A tryptophan on a strand of the target, with an arginine beside it and an acidic loop just beyond, marks the site this antibody Fv is modelled against. The target is immunity protein 8 of a polymorphic toxin system from Actinomycetes, or possibly one domain of it. Every structure and binding effect described here is predicted by computation, not measured.

Target sequence: MRAAIRWLGSLDVDDMDSWRPKEESWSVGIRLLAGPLEEPGEESFDITVCSTAWIDELIARDGIWNGRHHLIVDGFNWQRIRSYIVGHVNACQGPTWSEVAEQLSRLGYWEFENYQP

Starting design: VH: EVQLQQSGAELVKPGASVKLSCTASGFTNNNYMMHWVKQRPEQGLEWIGRINIDLLFTKYDPKFQGKATITADTSSNTAYLQLSSLTSEDTAVYYCARKFRFSYWGQGTTLTVSS VL: DIVLTQSQKFMSTSVGDRVSVTCKASQNVRSKLAWYQQKPGQSPKALIYSASNRYSGVPDRFTGSGSGTDFTLTISNVQSEDLAEYFCQQLLRSPDTFGGGTKLEIK

The predicted pose of the binder on its target:
């Protein structure tokens, strides 16, 4: 089983192609909606794309920052960021959707991460 | 310049079906998410579901599965809400909203279900 | 489902006052919280996204704050045109639920 992208965009930014950060320290929230390639379904995986300066600020504030679900980049380039995310999604495969979604959760915060029936 | 135009008010009998429409114009980006929202005075705003107008994938609140069917015509940038087996509980104003974060709202369509 | 509770259904105030509309989520929604204004006879209008960001054209007297489970929409220097119902909404997880609304009445 493989994943297909249902939507990839931001809740923070309306036009990702034209957006540019105003400062060296910045972050942008990305939402990946993905589901099984051959079946209906859609689940969310949220990614924080950010600069090194933004991570430096968090470390200065908190001492240690767990970088889970962060994509740290040397400059905002939507096409490069999109290609990286698409490449990761296309590399995910497994016998069940839960196994595919677990692989996707390594990149973004899965809405069912820590879900217990 | 950005606009969501909804279809006109409907008066229908119990047990019938109805199909409401929402046409988007003036949008220049690839954000194709369209939502449907139900409003009754004492029940507030209820999210029915959404559709990606380009890819035609839908997501529903489980409470509306079997009641609501969301479809779209990508070429006309129009989303539809079909409501089946109408009862008095379906009497409401129905809104469409555009973009993932509901940035733009249509004018609303009043549906009255009356025997 | 994530339940949003707006504990006050009605609030009454005067022009020039400062009022706060609250919204409590049943689960942590991080900053994925929006606010809408609906004037009588009109469709909802988007005010705030991501807890604290104003949409273009929204007056500075509207301020969103909070994160996690407790959120506030503050209206400073209330004007007569602020007579409306105010709704919160979460966008963390579908269904994209709304609060029950708070009607602001202005004397």
């Amino acid at each position: 089983m493989r994943a297909a992208i249902r939507w990839l965009g931001s809740l923070d930014v309306d036009d990702m192609d034209s957006w540019r950060p105003k400062e060296e320290s910045w972050s942008v929230g990305i939402r990946l909606l993905a589901g099984p390639l051959e079946e209906p379904g859609e689940e969310s995986f949220d990614i924080t794309v950010c600069s090194t300066a933004w991570i430096d600020e968090l470390i200065a504030r908190d001492g240690i920052w767990n970088g889970r679900h962060h994509l740290i980049v040397d400059g905002f380039n939507w096409q490069r960021i999109r290609s990286y995310i698409v490449g990761h999604v296309n590399a995910c495969q497994g016998p069940t959707w839960s196994e595919v979604a677990e692989q996707l959760s390594r990149l973004g915060y899965w809405e069912f991460e820590n879900y217990q029936p | 310049e950005v606009q969501l135009q909804q279809s006109g008010a409907e008066l229908v009998k119990p047990g019938a079906s109805v199909k409401l429409s929402c046409t988007a114009s003036g949008f220049t980006n690839n954000n194709y998410m369209m939502h449907w929202v139900k409003q009754r005075p004492e029940q507030g705003l209820e999210w029915i579901g959404r559709i990606n107008i380009d890819l035609l994938f839908t997501k529903y609140d489980p409470k509306f599965q079997g009641k609501a069917t969301i479809t779209a015509d990508t070429s006309s940038n129009t989303a539809y809400l079909q409501l089946s087996s109408l009862t008095s509980e379906d009497t409401a104003v129905y809104y469409c909203a555009r973009k993932f974060r509901f940035s733009y709202w249509g004018q609303g369509t009043t549906l009255t279900v009356s025997s | 489902d994530i339940v949003l509770t707006q504990s006050q259904k009605f609030m009454s105030t005067s022009v020039g006052d400062r009022v706060s509309v609250t919204c409590k989520a049943s689960q942590n929604v991080r900053s994925k919280l929006a606010w809408y204004q609906q004037k009588p006879g009109q469709s909802p209008k988007a005010l705030i996204y991501s807890a604290s960001n104003r949409y273009s054209g929204v007056p500075d007297r509207f301020t969103g704050s909070g994160s996690g489970t407790d959120f506030t929409l503050t209206i400073s220097n209330v004007q007569s045109e602020d007579l409306a119902e105010y709704f919160c909404q979460q966008l963390l997880r579908s269904p994209d639920t709304f609060g029950g609304g708070t009607k602001l009445e202005i004397k």

HC and LC denote the binder's heavy and light chains, each numbered sequentially and not by an antibody convention. Each trial makes one swap in the incumbent, the best design so far.

Trial 1 is HC F100Y, in CDR-H3, where the phenylalanine rests against target W7, L11, R31 and L33. Per the model, binding moves neither up nor down, and the starting design remains the incumbent. Tyrosine keeps the same neighbours, while LC R93 picks up target Y115. The added hydroxyl finds no hydrogen-bond partner on the target, so the two rings probably do the same job.

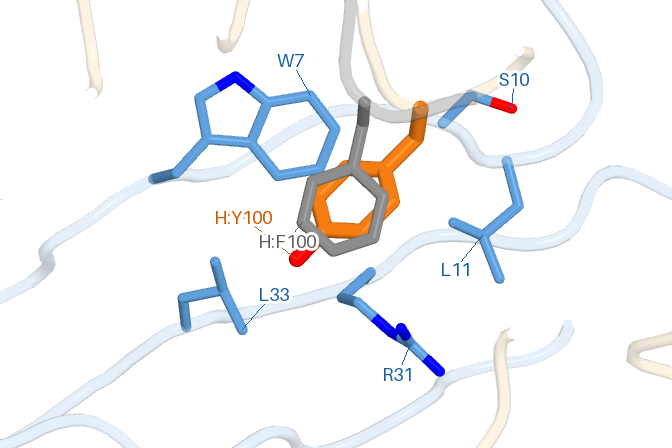
HC F100Y with target W7, L11, R31 and L33, showing the old side chain in gray, the new one in orange and the target's residues in blue. Here and below, any dashes link polar atoms that lie close in one sampled model; the description keeps to bonds found in a majority of the models.

For trial 2, consider HC N52W, which replaces a CDR-H2 asparagine hydrogen-bonded to the backbone of target R6. Predicted affinity is sharply lowered, and the swap is dropped. Tryptophan lies against target R6 and W7 but loses that bond. LC K32 gains a salt bridge to target D46, while LC L92 loses its backbone bond to target R31. Changes so far away suggest that the bulky ring shifts the whole fit.

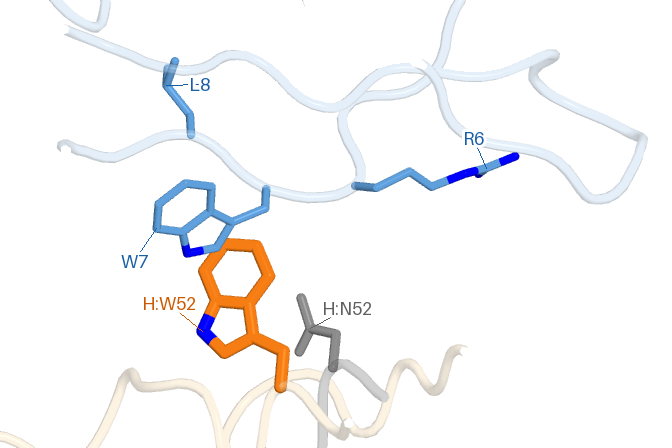
HC N52W with target R6, W7 and L8.

Trial 3 makes HC F57Y, at a CDR-H2 ring that leans on target R6. The thing to know is that it strengthens the modelled interaction, so this design becomes the incumbent. Tyrosine keeps R6, reaches target E42 and hydrogen-bonds to the backbone of target G41; HC S103 also gains a bond to target D14. A polar-tipped ring plausibly suits this loop, though the gain need not come from any single contact.

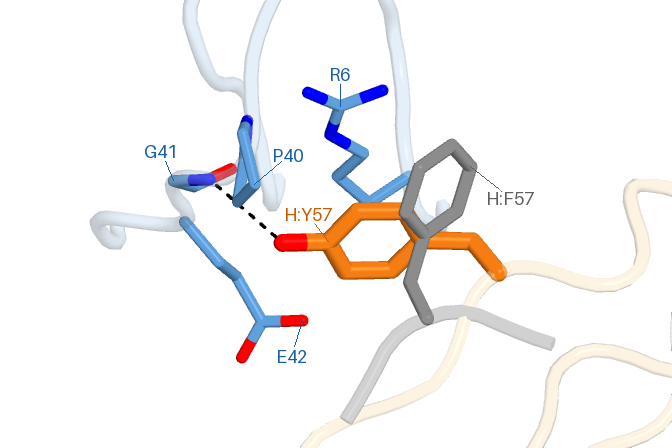
HC F57Y with target R6, P40, G41 and E42.

Trial 4, HC L55G, removes another CDR-H2 side chain resting on target R6. Computed binding moves downward relative to the incumbent, and leucine stays. Glycine holds no steady contact. Elsewhere, HC R101 moves its salt bridge from target D14 to D12, and HC S103 lets go of D14. Leucine probably steadies the pose by covering the nonpolar stretch of the arginine side chain.

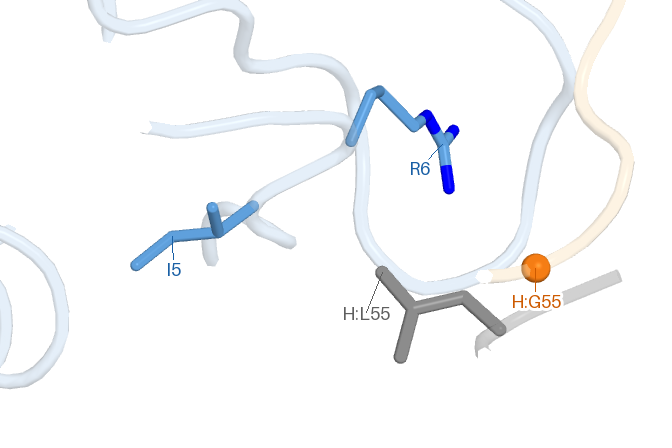
HC L55G with target I5 and R6.

For trial 5, take LC L92F in CDR-L3, where leucine engages the target only through a backbone hydrogen bond to R31. Predicted affinity is raised, and the swap joins HC Y57 in the incumbent. Phenylalanine preserves the bond and settles against target Y109 and E111. Next door, LC R93 gains a bond to the backbone of target E111 and contact with Y115. The larger ring appears to reach surface that leucine leaves uncovered.

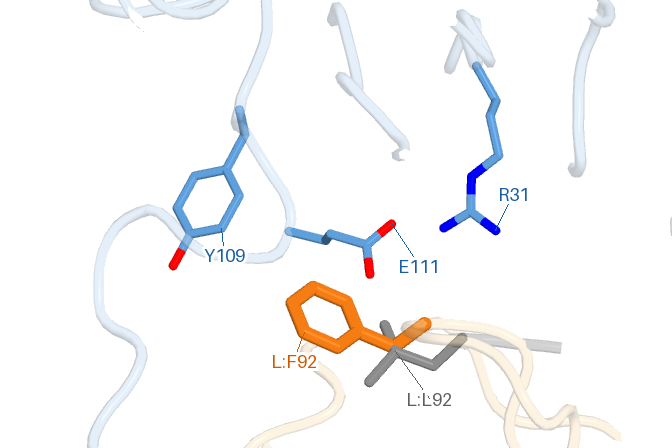
LC L92F with target R31, Y109 and E111.

Trial 6 is HC F100G, which strips away the ring lying against target W7, L11, R31 and L33. In the model, it leaves the strength of the interaction about where it was, and the incumbent keeps phenylalanine. Glycine only grazes target L11, D12 and V13, and HC R101 loses its bond to L11 and its salt bridge to D14. However, HC N29 and N31 gain bonds to the target backbone, and HC M33 reaches target L33. That rearrangement may offset the losses.

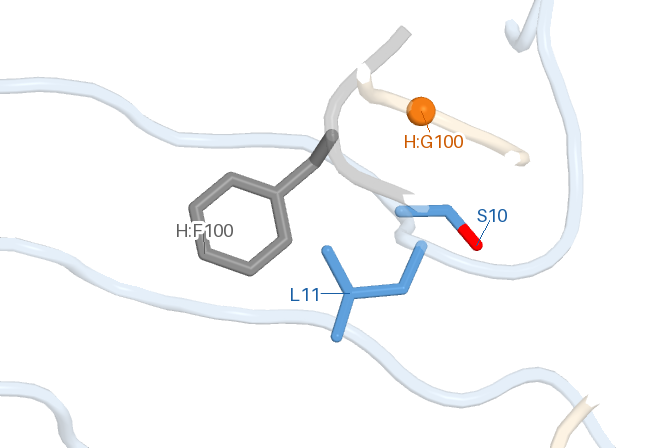
HC F100G with target S10 and L11, the old binder laid onto the new pose.

Trial 7, HC K99N, changes a CDR-H3 lysine that lies against target D14. Per the model, binding moves upward, and the swap is carried forward. Asparagine keeps the contact and adds a hydrogen bond to D14, while HC N31 gains one to that residue's backbone. Lysine looks like the natural partner for aspartate, but it makes no salt bridge here. A shorter, neutral donor seems better placed.

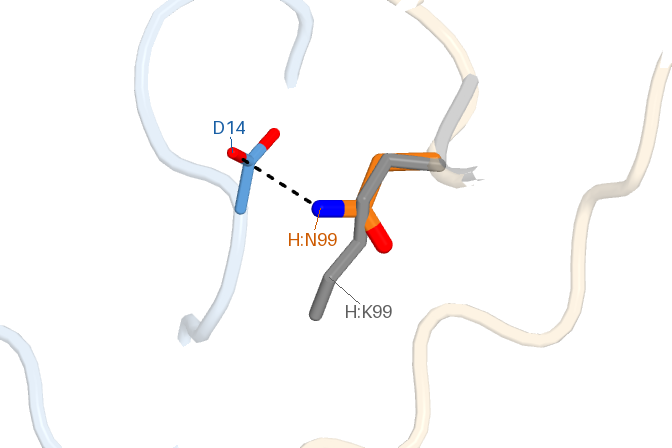
HC K99N with target D14.

For trial 8, consider LC R30Y, at a CDR-L1 arginine resting on target Y109. Computed affinity is neither raised nor lowered, so the incumbent stands. Tyrosine keeps the contact and adds a hydrogen bond to Y109. A new bond can bring little when, as may be the case here, it merely replaces bonds to water.

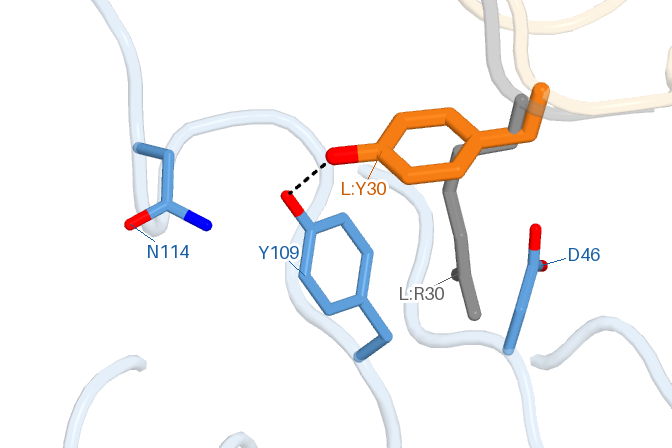
LC R30Y with target D46, Y109 and N114.

Trial 9 makes HC F100K, again replacing the ring among target W7, L11, R31 and L33. This weakens the predicted interaction and is set aside. Lysine touches target W7, S10 and L11 but leaves R31 and L33, and HC N31 and N99 lose contacts with target D14. Since glycine is tolerated, the missing ring is an incomplete explanation. A positive charge among nonpolar groups and near an arginine is the likelier problem.

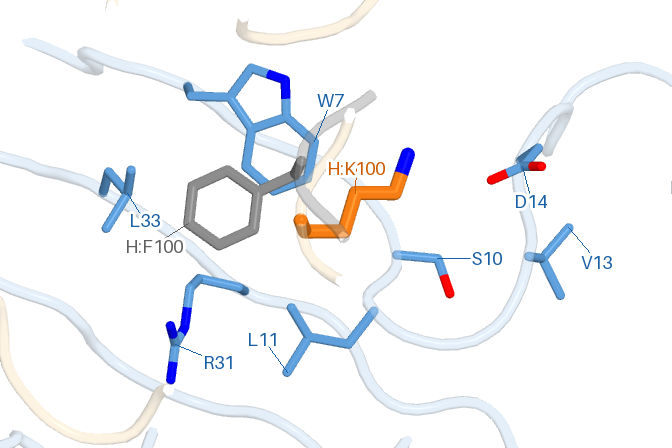
HC F100K with target W7, S10, L11, R31 and L33.

Trial 10, HC Y57Q, replaces the tyrosine that touches target R6 and E42 and bonds to the backbone of G41. Modelled binding moves neither up nor down, and tyrosine is retained. Glutamine only brushes R6. HC N52 and L55 also lose their contacts with R6, and HC K59 loses its bond to the backbone of target E42. The contacts do not explain why this costs so little, and they warn against treating the G41 bond as essential.

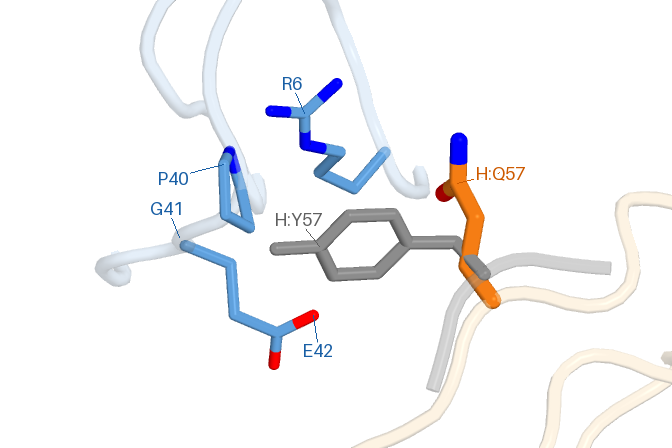
HC Y57Q with target R6, P40, G41 and E42.

For trial 11, take LC R93Y. This CDR-L3 arginine bonds to the backbone of target E111 and lies along E111, F112 and Y115. Predicted affinity is lowered, and the incumbent is unchanged. Tyrosine makes only a glancing contact with E111, and LC F92 loses its own contact there. Arginine's flexible reach and hydrogen-bond donors probably fit this loop in a way a rigid ring cannot.

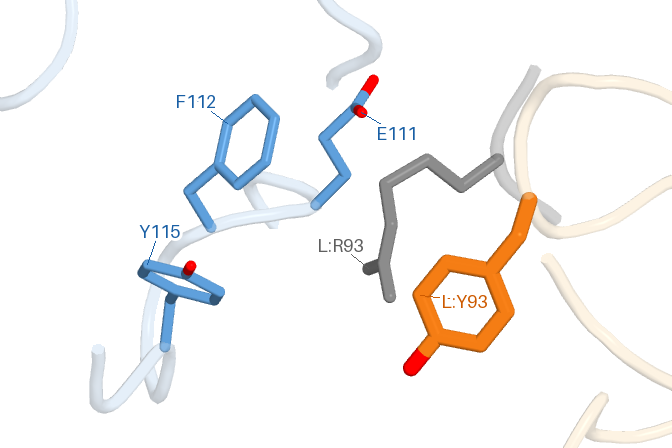
LC R93Y with target E111, F112 and Y115.

Trial 12 is LC L91E, at a CDR-L3 leucine whose backbone bonds to target R31. It weakens the computed interaction and is discarded. The backbone bond survives, but glutamate forms no salt bridge with R31. Across the interface, CDR-H1 contacts reshuffle, and HC N31 and N99 lose contacts with target D14. The likely cost is a charge drawn out of water without a partner.

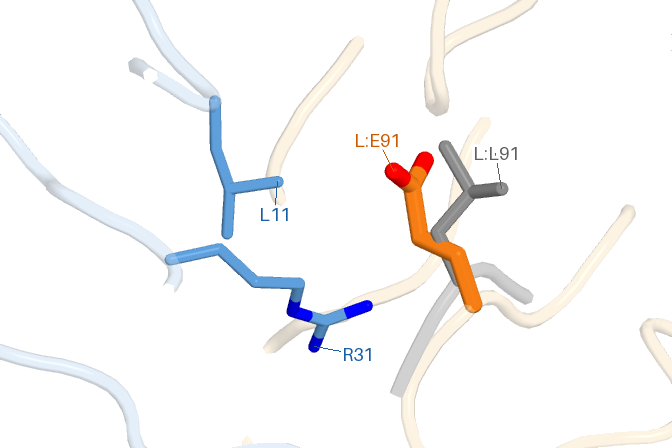
LC L91E with target L11 and R31.

Trial 13, HC N29L, changes a CDR-H1 asparagine lying against target D15. Per the model, binding moves downward, so asparagine stays. Leucine finds no lasting contact, HC N31 loses its bonds to target W7 and D14, and HC N99 no longer lies against D14. New salt bridges to target D14, D46 and E111 do not make up the difference. A polar residue probably suits this acidic edge better and may help hold the loop's shape.

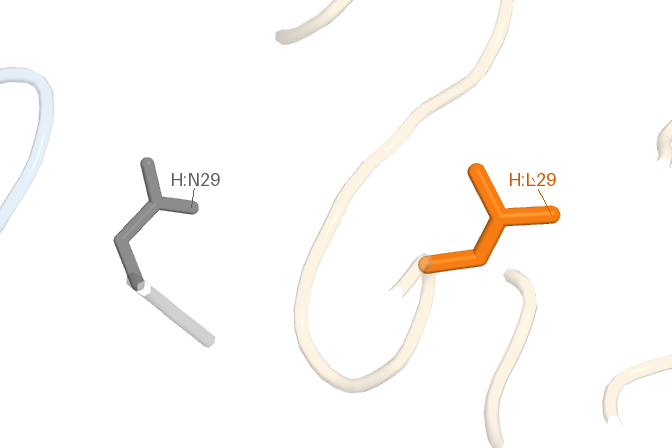
HC N29L, the old binder laid onto the new pose, with no target residue close enough to be drawn.

For trial 14, consider LC R93F, again at the arginine that bonds to target E111 and lies along F112 and Y115. Predicted affinity is lowered, and the swap is not kept. Phenylalanine scarcely reaches E111, and LC F92 loses its backbone bond to target R31. Both rings give up the arginine's contacts, which suggests that nearby aromatic residues on the target are not reason enough to offer another.

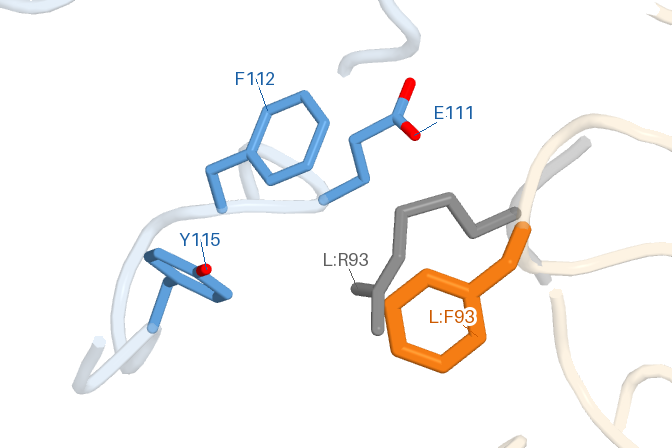
LC R93F with target E111, F112 and Y115.

Trial 15 makes LC S50T, at a CDR-L2 serine hydrogen-bonded to target D12. It leaves the modelled strength of the interaction alone, and the incumbent keeps serine. Threonine preserves the bond and adds contact with target L11. The shared hydroxyl seems to do the work, with the extra methyl contributing little.

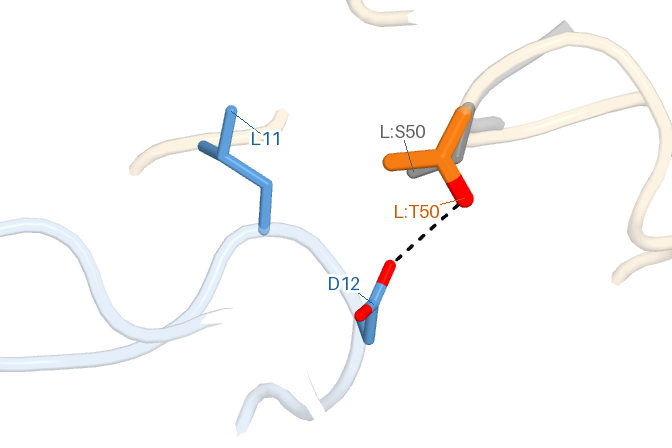
LC S50T with target L11 and D12.

Trial 16, LC R30F, returns to the arginine resting on target Y109. Computed binding moves neither up nor down, and arginine remains. Phenylalanine touches Y109 as well. All the side chains tried here offer a flat group to that ring, and neither charge nor a hydrogen bond appears to matter much.

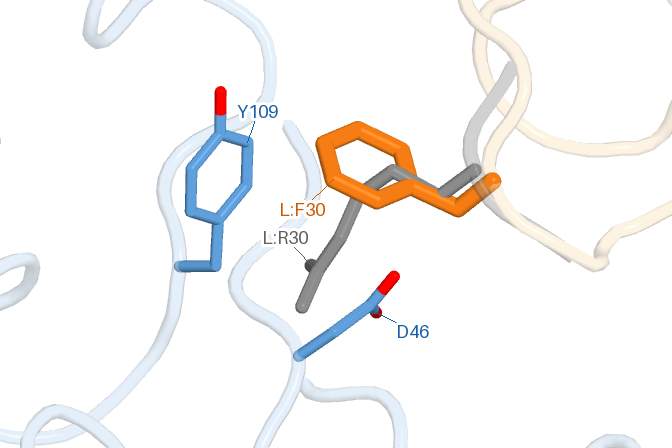
LC R30F with target D46 and Y109.

For trial 17, take LC Y49H, at a framework tyrosine lying against target D12. Predicted affinity is neither raised nor lowered, so the incumbent stands. Histidine keeps that contact and bonds to the backbone of target L11, while LC R93 gains a salt bridge to target E111. The contacts do not reveal why these additions bring no clear gain.

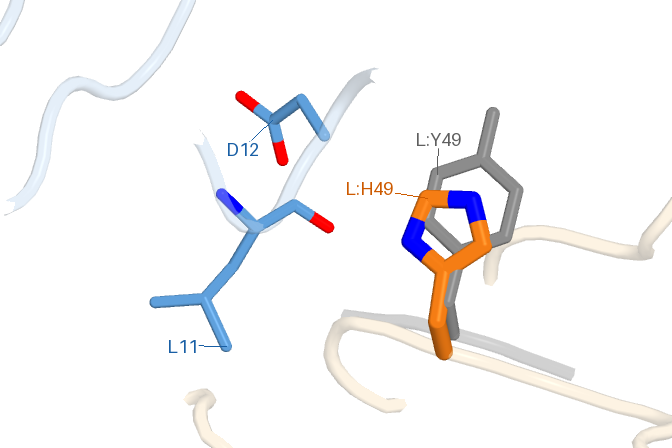
LC Y49H with target L11 and D12.

The best design overall is the incumbent from trial 7, carrying HC F57Y, HC K99N and LC L92F. It is predicted to bind far better than the starting design, and its interface is modelled with confidence.

Final design: VH: EVQLQQSGAELVKPGASVKLSCTASGFTNNNYMMHWVKQRPEQGLEWIGRINIDLLYTKYDPKFQGKATITADTSSNTAYLQLSSLTSEDTAVYYCARNFRFSYWGQGTTLTVSS VL: DIVLTQSQKFMSTSVGDRVSVTCKASQNVRSKLAWYQQKPGQSPKALIYSASNRYSGVPDRFTGSGSGTDFTLTISNVQSEDLAEYFCQQLFRSPDTFGGGTKLEIK

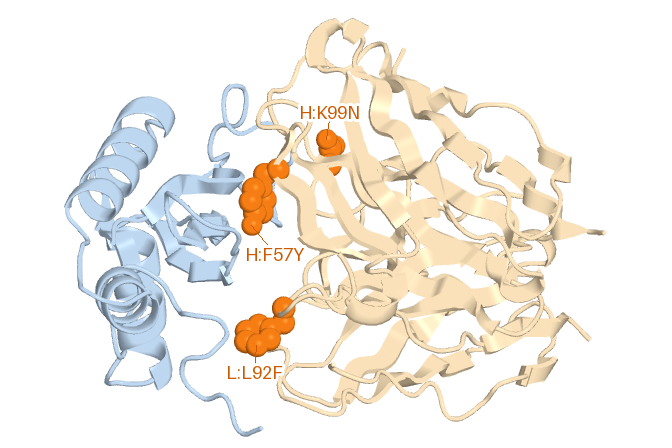
The whole final complex, with the target in pale blue, the binder in pale orange and the side chains that differ from the start as orange spheres.

Around target R6 and W7, the predictions favor a compact hydrogen-bonding residue at HC 52 and a nonpolar side chain at HC 55. Tyrosine does better than phenylalanine at HC 57, although glutamine does about as well as tyrosine. HC R50 and K59 meet target E42 and HC M33 meets W7, but none of these is tested. HC 100 covers target W7, L11, R31 and L33 with a ring, yet also tolerates glycine.

Along the acidic loop from target D12 to D15, the predictions favor well-placed polar groups: asparagine at HC 29 and HC 99, and a small hydroxyl-bearing residue at LC 50. The untested HC N31, R101 and S103 complete the network around D14. Near target R31 and the loop from Y109 to Y115, they favor leucine over glutamate at LC 91, phenylalanine at LC 92 and arginine at LC 93. LC 30 and LC 49 accept each alternative tried.

The swaps to avoid, on these predictions, are tryptophan at HC 52 above all, then glycine at HC 55, leucine at HC 29, aromatic rings at LC 93, and unpaired charges such as lysine at HC 100 or glutamate at LC 91.